The binder covered a largely hydrophobic surface of a Bacillus sigma 54-interacting transcriptional regulator, where a helix lies beside several strands and polar side chains line the rim.

Target sequence: MAKQFTKNDQPVLITGEIGTGKSRFAQEMAHSFAAQASMKYIYCPIVDEVTLQEAFTHAANHVLYLDEVSAFSIPMQHQVIRFLEDSPATKIIASSSLSLEAMSVSSSFLPELFYRLNVLHIP

The starting design was a three-helix minibinder of 69 residues: SYDERLNNRMINIFFHMVRAVAEDDDERANEYVRMLESIIAILEKSESPTIRKEAREIKSAIEMYKAMQ

A model of the two together, with the target as the first chain:
């Protein structure tokens, strides 16, 4: 069943870069729920551009979980930016065990995508 | 639908709680837990089996978080 979110539902970025206990536990909670809920789960390290585009089509007005988003190539990161622009009602949850901020500095991760995912405003 | 809107809010708050836990911010995490517990009490009685299941899954995650404390 599709989930509908208001346009004020900003993305949430969950990082596992810090310490092992609570950070790992948090990622496990998110993953366990996403795998069992009626939401679209993507394990980013193994997804290609065609499969990602198909997932976006099915995720419209839904919750989309991007597990290990740091693994996306630059072209795939541009696909995510376009999806965020085209489907503002879709709730995006992203996780990364790597620092997206550090990867933005080294040009491995687009700063625009990092800023769109790392929203600090709480609803 | 009221239940669907409330379920969307529950899921949103849950992932903010998860982010707070990941940041080791127990004060903020516990604020989200209190909000979730109120919503879960309502949605556990939803006529939607999917919504009831998701409420129970989040309730279980909260219990595990509390046990970790």

Its first helix lay across the target's helix and strands, its third ran along target F25, M29 and F33, and its D24 and D26 paired with target K22. All structures and binding outcomes described here were computed, and none was tested by experiment. Each variant was made from, and compared with, the best design so far, termed the incumbent.

The first variant combined R19Y and E23V in helix 1. Binder R19 had touched target V12 and hydrogen-bonded to N118 and the V119 backbone, whereas E23 had no steady partner. The predicted hold on the target was much weaker. The binder shifted, bringing Y19 against target L120 and H121. Loss of the arginine's hydrogen bonds may have contributed, although E23V was not tested separately.

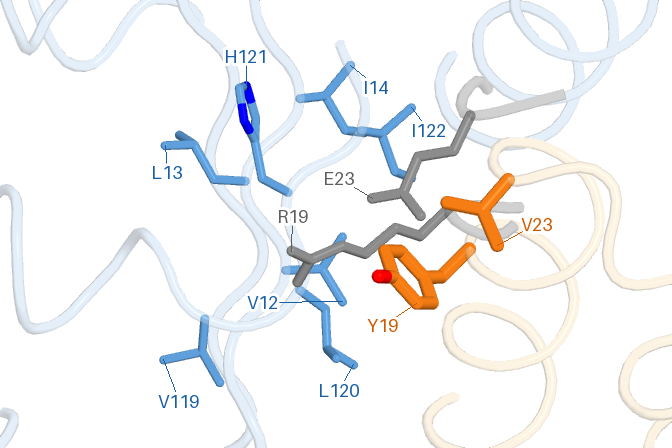
R19Y and E23V with target V12, I14, L120 and H121; old side chains are gray, new ones orange and target residues blue. In every panel, a dashed line is a polar contact in that particular model; the discussion ignores those that don't recur across predictions.

F14K replaced a helix 1 ring that rested on target M29 and F33, while Y32F removed the hydroxyl from a helix 2 residue beside target I122. Predicted binding suffered severely, and no reliable bound arrangement emerged. Placing a charge against two hydrophobic side chains seemed the likelier cause.

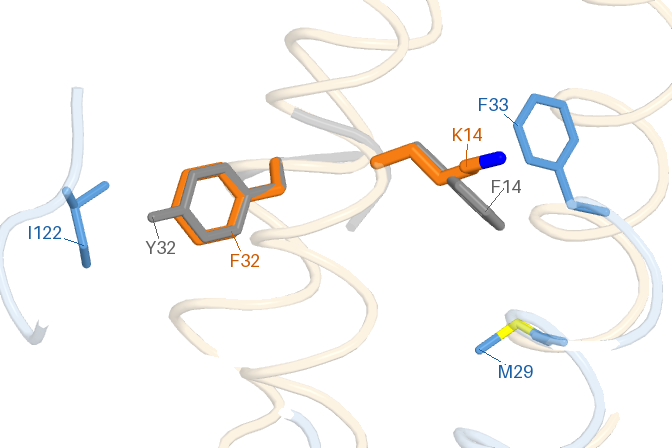
F14K and Y32F overlaid on the incumbent's pose, with target M29, F33 and I122.

F15A was paired with Y65F. Binder F15 had sat among target A30, F33, M39, Y65 and I93, and the binder's own Y65, in helix 3, lay against target F25. The binder was now expected to bind far less readily, and it could not be placed with confidence. Alanine would presumably leave the pocket between helix and strands mostly empty.

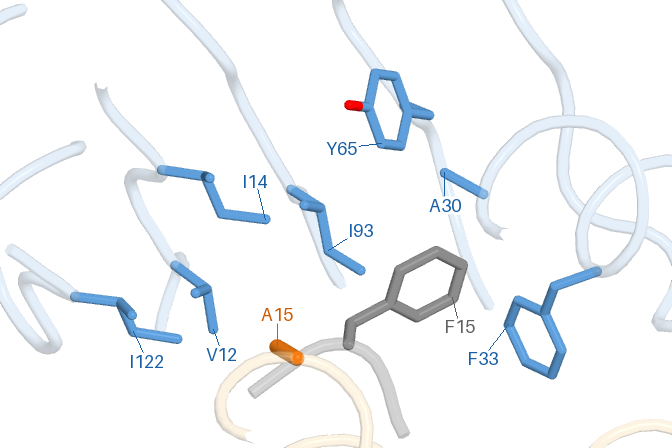
F15A with target I14, A30, F33, Y65 and I93.

F15M put a flexible hydrophobic chain at the same pocket position, and E57R reversed a helix 3 charge next to target F33 and Q36. Predicted affinity sank far below that of the incumbent, with no dependable model of the complex. Methionine may have been a poor replacement for a flat ring, but the charge reversal could also have mattered.

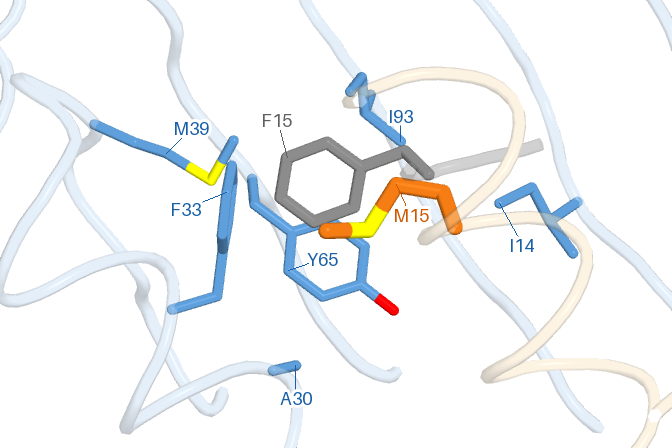
F15M with target A30, F33, M39, Y65 and I93.

A61L and M68Y both lay in helix 3, where A61 had touched target M29, and M68 target K22 and F25. In this variant the modelled hold on the target was stronger, and it became the incumbent. L61 reached target F33 as well as M29, while Y68 kept the methionine's partners and added a hydrogen bond to the backbone of target G21. Fuller coverage of the target helix plausibly explained the gain, though neither substitution could be credited alone. Both were carried forward.

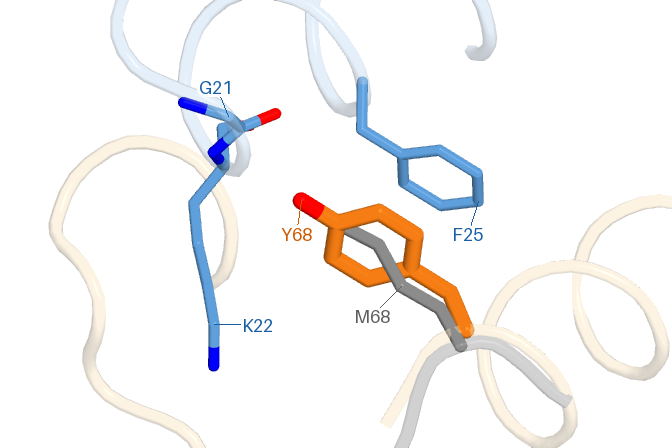
M68Y with target G21, K22 and F25.

N12R lengthened a helix 1 residue that hydrogen-bonded to target K91, and F15Y added a hydroxyl to the ring in the hydrophobic pocket. Computed binding deteriorated sharply. In a shifted pose, R12 lay on target Y65, and Y15 kept target A30 and F33 but exchanged its other neighbours for I14 and Y41. Either the hydroxyl or the bulky arginine may have displaced the helix, and a new salt bridge from binder R19 to target D67 evidently did not compensate.

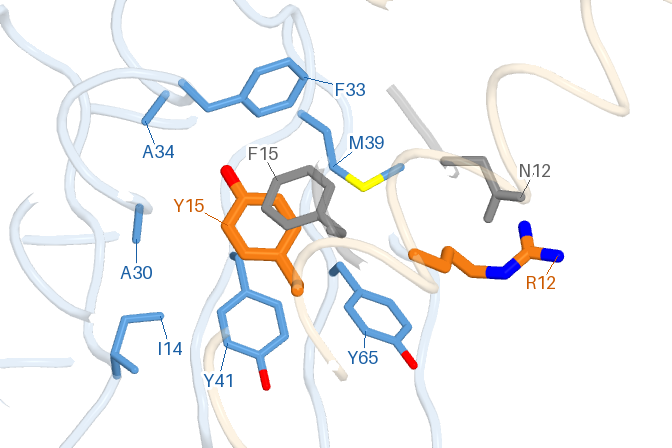
F15Y and N12R with target I14, A30, F33, Y41 and Y65.

N12E and V21E introduced two acids into helix 1, one at the contact with target K91 and the other where valine met target A26 and M29. The binder was predicted to engage much less readily, and its position became uncertain. Although glutamate might pair with lysine, a carboxylate at position 21 would probably lose water without finding a polar partner.

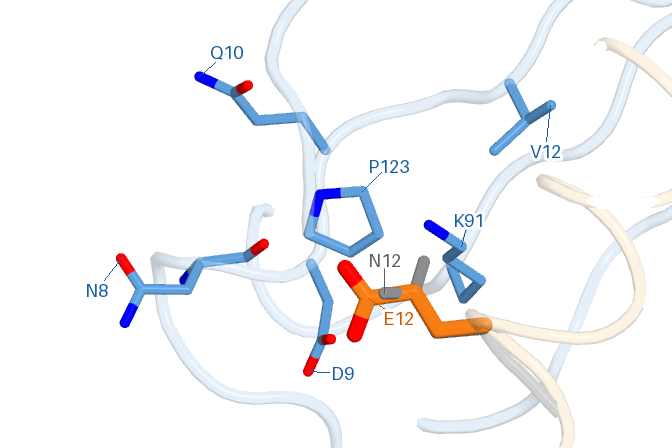
N12E overlaid on the incumbent's pose, with target V12, K91 and P123.

I11D and L61F flanked target F33, which binder I11 touched from helix 1 and L61 from helix 3; the leucine also met target M29. Expected affinity fell far beneath the incumbent's, and no trustworthy pose was obtained. Aspartate is poorly suited to an aromatic face, and the larger phenylalanine may also have crowded the target helix.

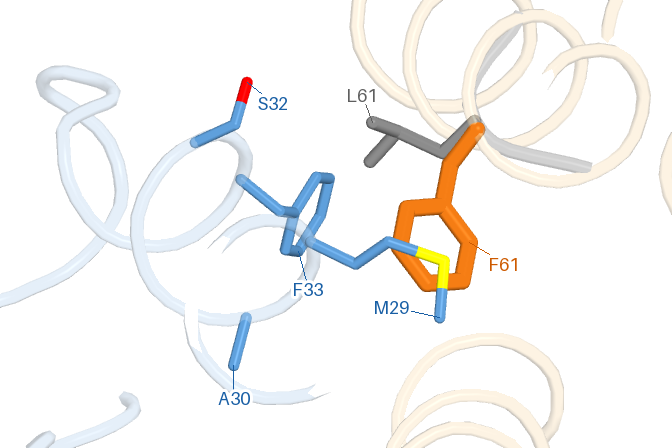
L61F overlaid on the incumbent's pose, with target M29, A30, S32 and F33.

N12A and E54N altered two polar contacts: binder N12 had bonded to target K91, and E54, in helix 3, had bonded to target S38 while leaning on F33. The computed hold was far weaker. The binder moved, A12 only grazed target K91, and N54 stayed against F33 without the bond to S38. Binder N8 also lost its contacts with target Q4 and F5. Polar links appeared to have been surrendered with nothing in return, but the cost could not be assigned to either substitution.

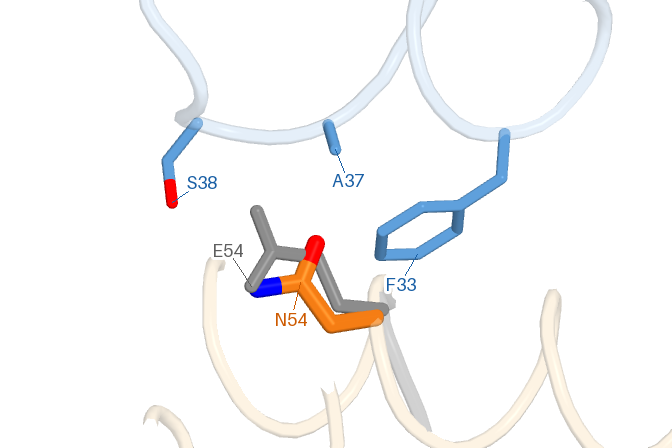
E54N with target F33, A37 and S38, the incumbent superposed on the variant's pose.

I11T placed a smaller, more polar residue at the contact with target F33, and Y65F removed the hydroxyl from the binder ring on target F25. Predicted binding was essentially unaffected, and the incumbent was retained. T11 only brushed target F33, F65 still lay on F25, and binder E54 gained a contact with target A37. The ring at position 65 therefore seemed to matter more than its hydroxyl.

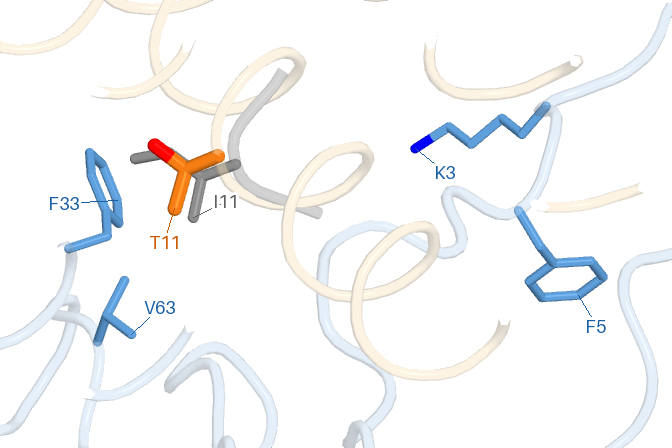
I11T with target K3, F5, F33 and V63.

I11H set an imidazole in place of the isoleucine on target F33, while D26N neutralised a helix 2 acid paired with target K22. The binder was expected to associate far less readily, and the modelling settled on no convincing complex. Asparagine cannot form the salt bridge, and histidine may have fitted poorly; either could have accounted for the loss.

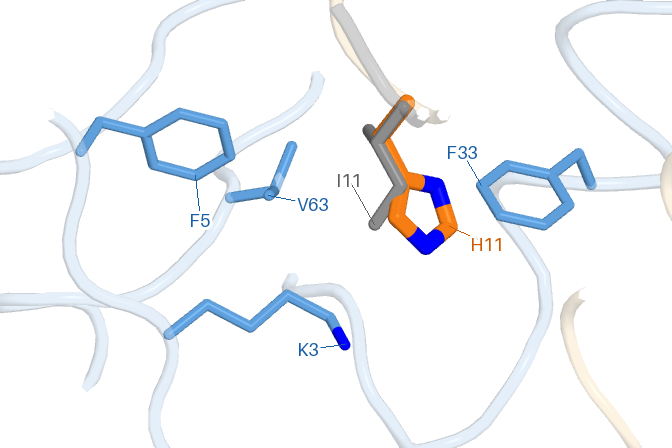
I11H overlaid on the incumbent's pose, with target K3, F5, F33 and V63.

N7Y changed a helix 1 residue with no persistent target contact, and Y32V shortened one that only skimmed target I122 and P123. Modelled affinity dropped below that of the incumbent. Neither new side chain engaged the target steadily, and binder N8 lost its hydrogen bond to the backbone of target Q4. These small differences did not clearly explain the decline.

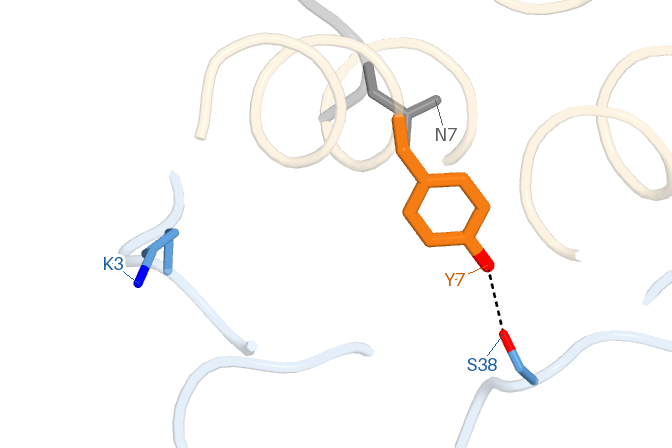
N7Y with target K3 and S38.

E4L and A22V lay at opposite ends of helix 1. E4 had no stable partner, while A22 sat just within reach of target I14, T15, K22, S23 and A26. The predicted grip on the target was weaker. The pose changed, V22 met target Q27, and binder N12 lost its bond to target K91, although binder R9 gained a salt bridge to target D9. The space around position 22 may have been too tight to accept valine without moving the helix.

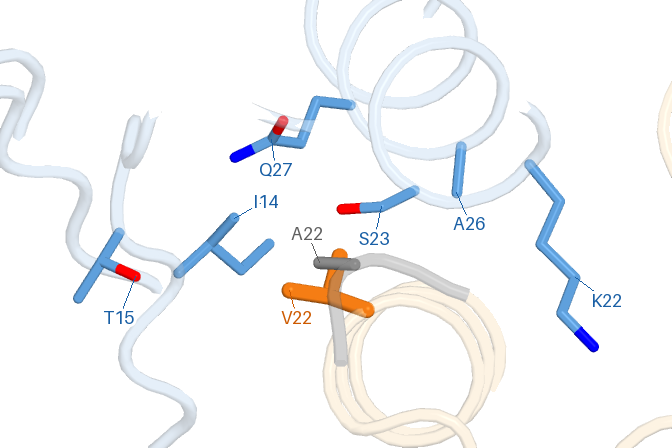
A22V with target I14, T15, K22, S23, A26 and Q27.

F14K was next combined with E54H, altering the ring on target M29 and F33 together with the acid that contacted target F33 and S38. Binding suffered heavily in the prediction, which yielded no credible pose. The agreement with the earlier F14K variant suggested that this patch disfavoured lysine, although the substitution was never made alone.

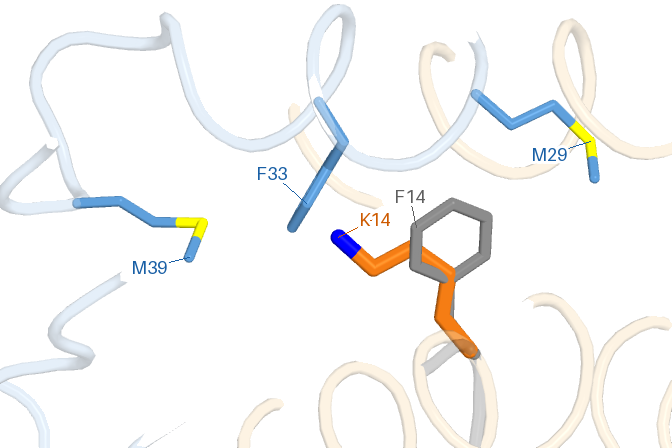
F14K overlaid on the incumbent's pose, with target M29, F33 and M39.

F14Y and F15I changed the adjacent rings that covered target M29 and F33 and filled the pocket beside them. The binder was predicted to bind much less readily, and its placement was unresolved. Branched isoleucine probably could not reproduce the reach of phenylalanine, and a hydroxyl at position 14 may have been costly to bury.

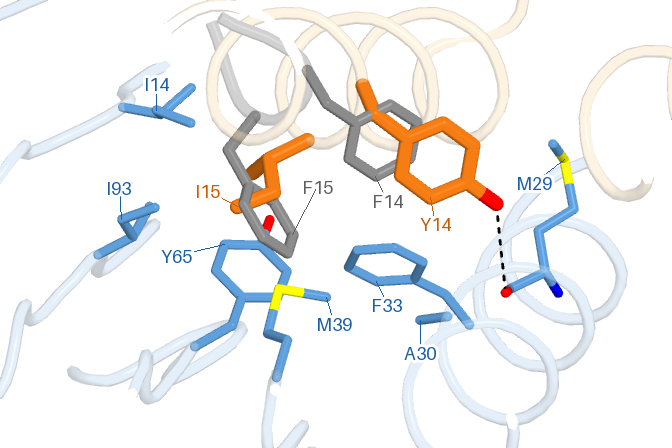
F15I and F14Y with target M29, A30, F33, M39, Y65 and I93.

R5E reversed a helix 1 charge that had no steady target contact, and N12A again removed the amide bonded to target K91. Predicted affinity rose far above the incumbent's, and both substitutions were carried forward in the new incumbent. The binder resettled with A12 against target Y65 and I122. Binder N8 left target Q4 and F5 to take over the bond to K91 and touch I93, while binder R9 bonded to the backbone of target H121.

A small side chain plausibly let helix 1 sit closer to the strands. However, N12A had fared badly alongside E54N, so alanine did not guarantee the gain. Retention of E54, an indirect effect of R5E, or both may have been needed.

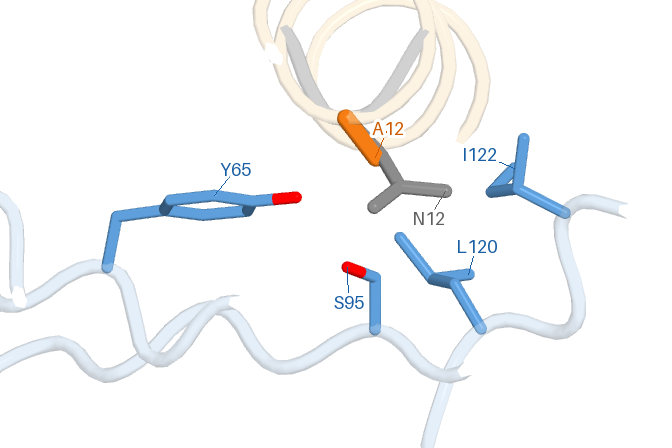
N12A with target Y65, S95, L120 and I122, the earlier binder superposed on the variant's pose.

N8Q lengthened the amide that now contacted target K91 and I93, and F15V shrank the residue enclosed by target A30, F33, M39, Y41 and Y65. The modelled hold was much weaker, with no well-defined complex. Valine probably underfilled the pocket, and glutamine may have been too long to preserve the hydrogen bond.

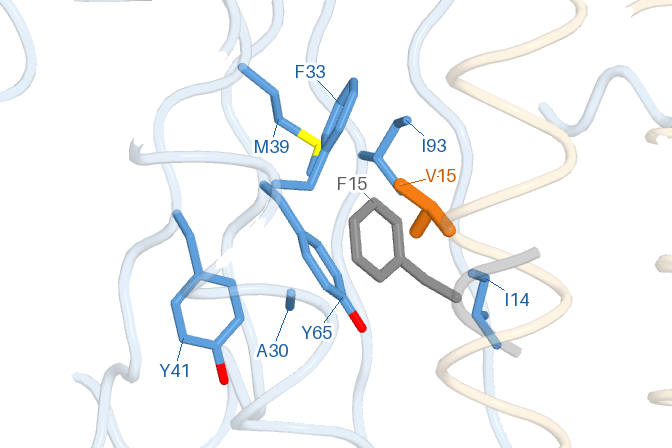
F15V with target A30, F33, M39, Y41 and Y65.

R9M removed the arginine bonded to the backbone of target H121, and A22K put a long, charged chain where alanine rested on target I14. Predicted binding suffered greatly. Binder K22 contacted target T15, G16, S23 and A26 and hydrogen-bonded to S23 and the E17 backbone, while M9 met target F5. The binder had moved, however, separating its N8 from target K91 and I93 and its I11 from target M39. As with valine, extra bulk at position 22 may have bought local contacts at the expense of the overall fit.

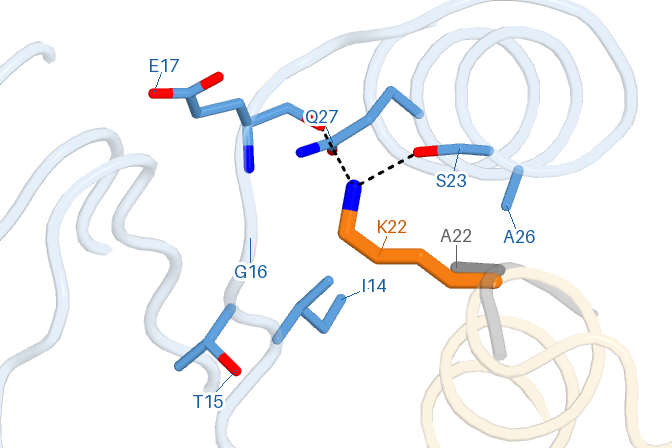
A22K with target T15, G16, E17, S23 and A26, the incumbent superposed on the variant's pose.

The best design overall carried R5E, N12A, A61L and M68Y. It was predicted to bind far better than the starting design, with a confidently modelled interface.

Final sequence: SYDEELNNRMIAIFFHMVRAVAEDDDERANEYVRMLESIIAILEKSESPTIRKEAREIKSLIEMYKAYQ

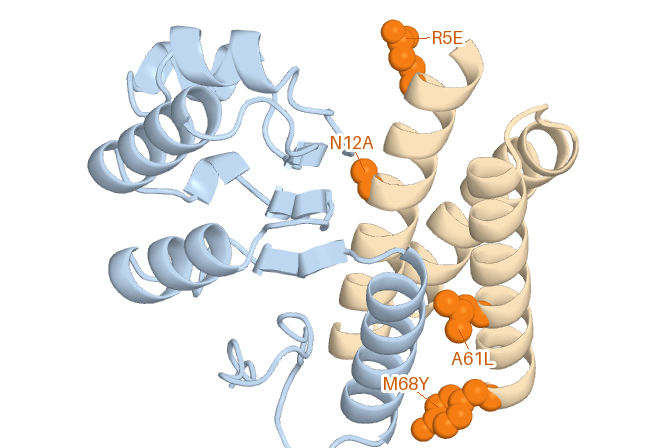
The final complex, with the target pale blue, the binder pale orange and side chains that differ from the start as orange spheres.

Taken together, the predictions favoured a hydrophobic centre built on phenylalanines at binder positions 14 and 15, the first covering target M29 and F33 and the second filling the pocket between helix and strands. Every variant that altered either fared far worse, although each contained two substitutions. Nonpolar I11, M17, V18, V21, I58 and L61 surrounded this centre, and aromatic rings at binder positions 65 and 68 covered target F25. Threonine at 11 and phenylalanine at 65 were tolerated together. Small residues were preferred at 22 and, in the company of E5 and E54, at 12.

At the rim, the favoured design offered complementary polar groups: binder D24 and D26 for target K22, R19 for target D67 and E68, N8 for target K91, H16 for target S95, and R9 and Y68 for the target backbone. The predictions argued against placing charges on the hydrophobic centre, reshaping the ring at 15, enlarging position 22, or giving up rim hydrogen bonds and salt bridges without replacement. New contacts were not enough in themselves, since several variants gained them while losing the fit elsewhere.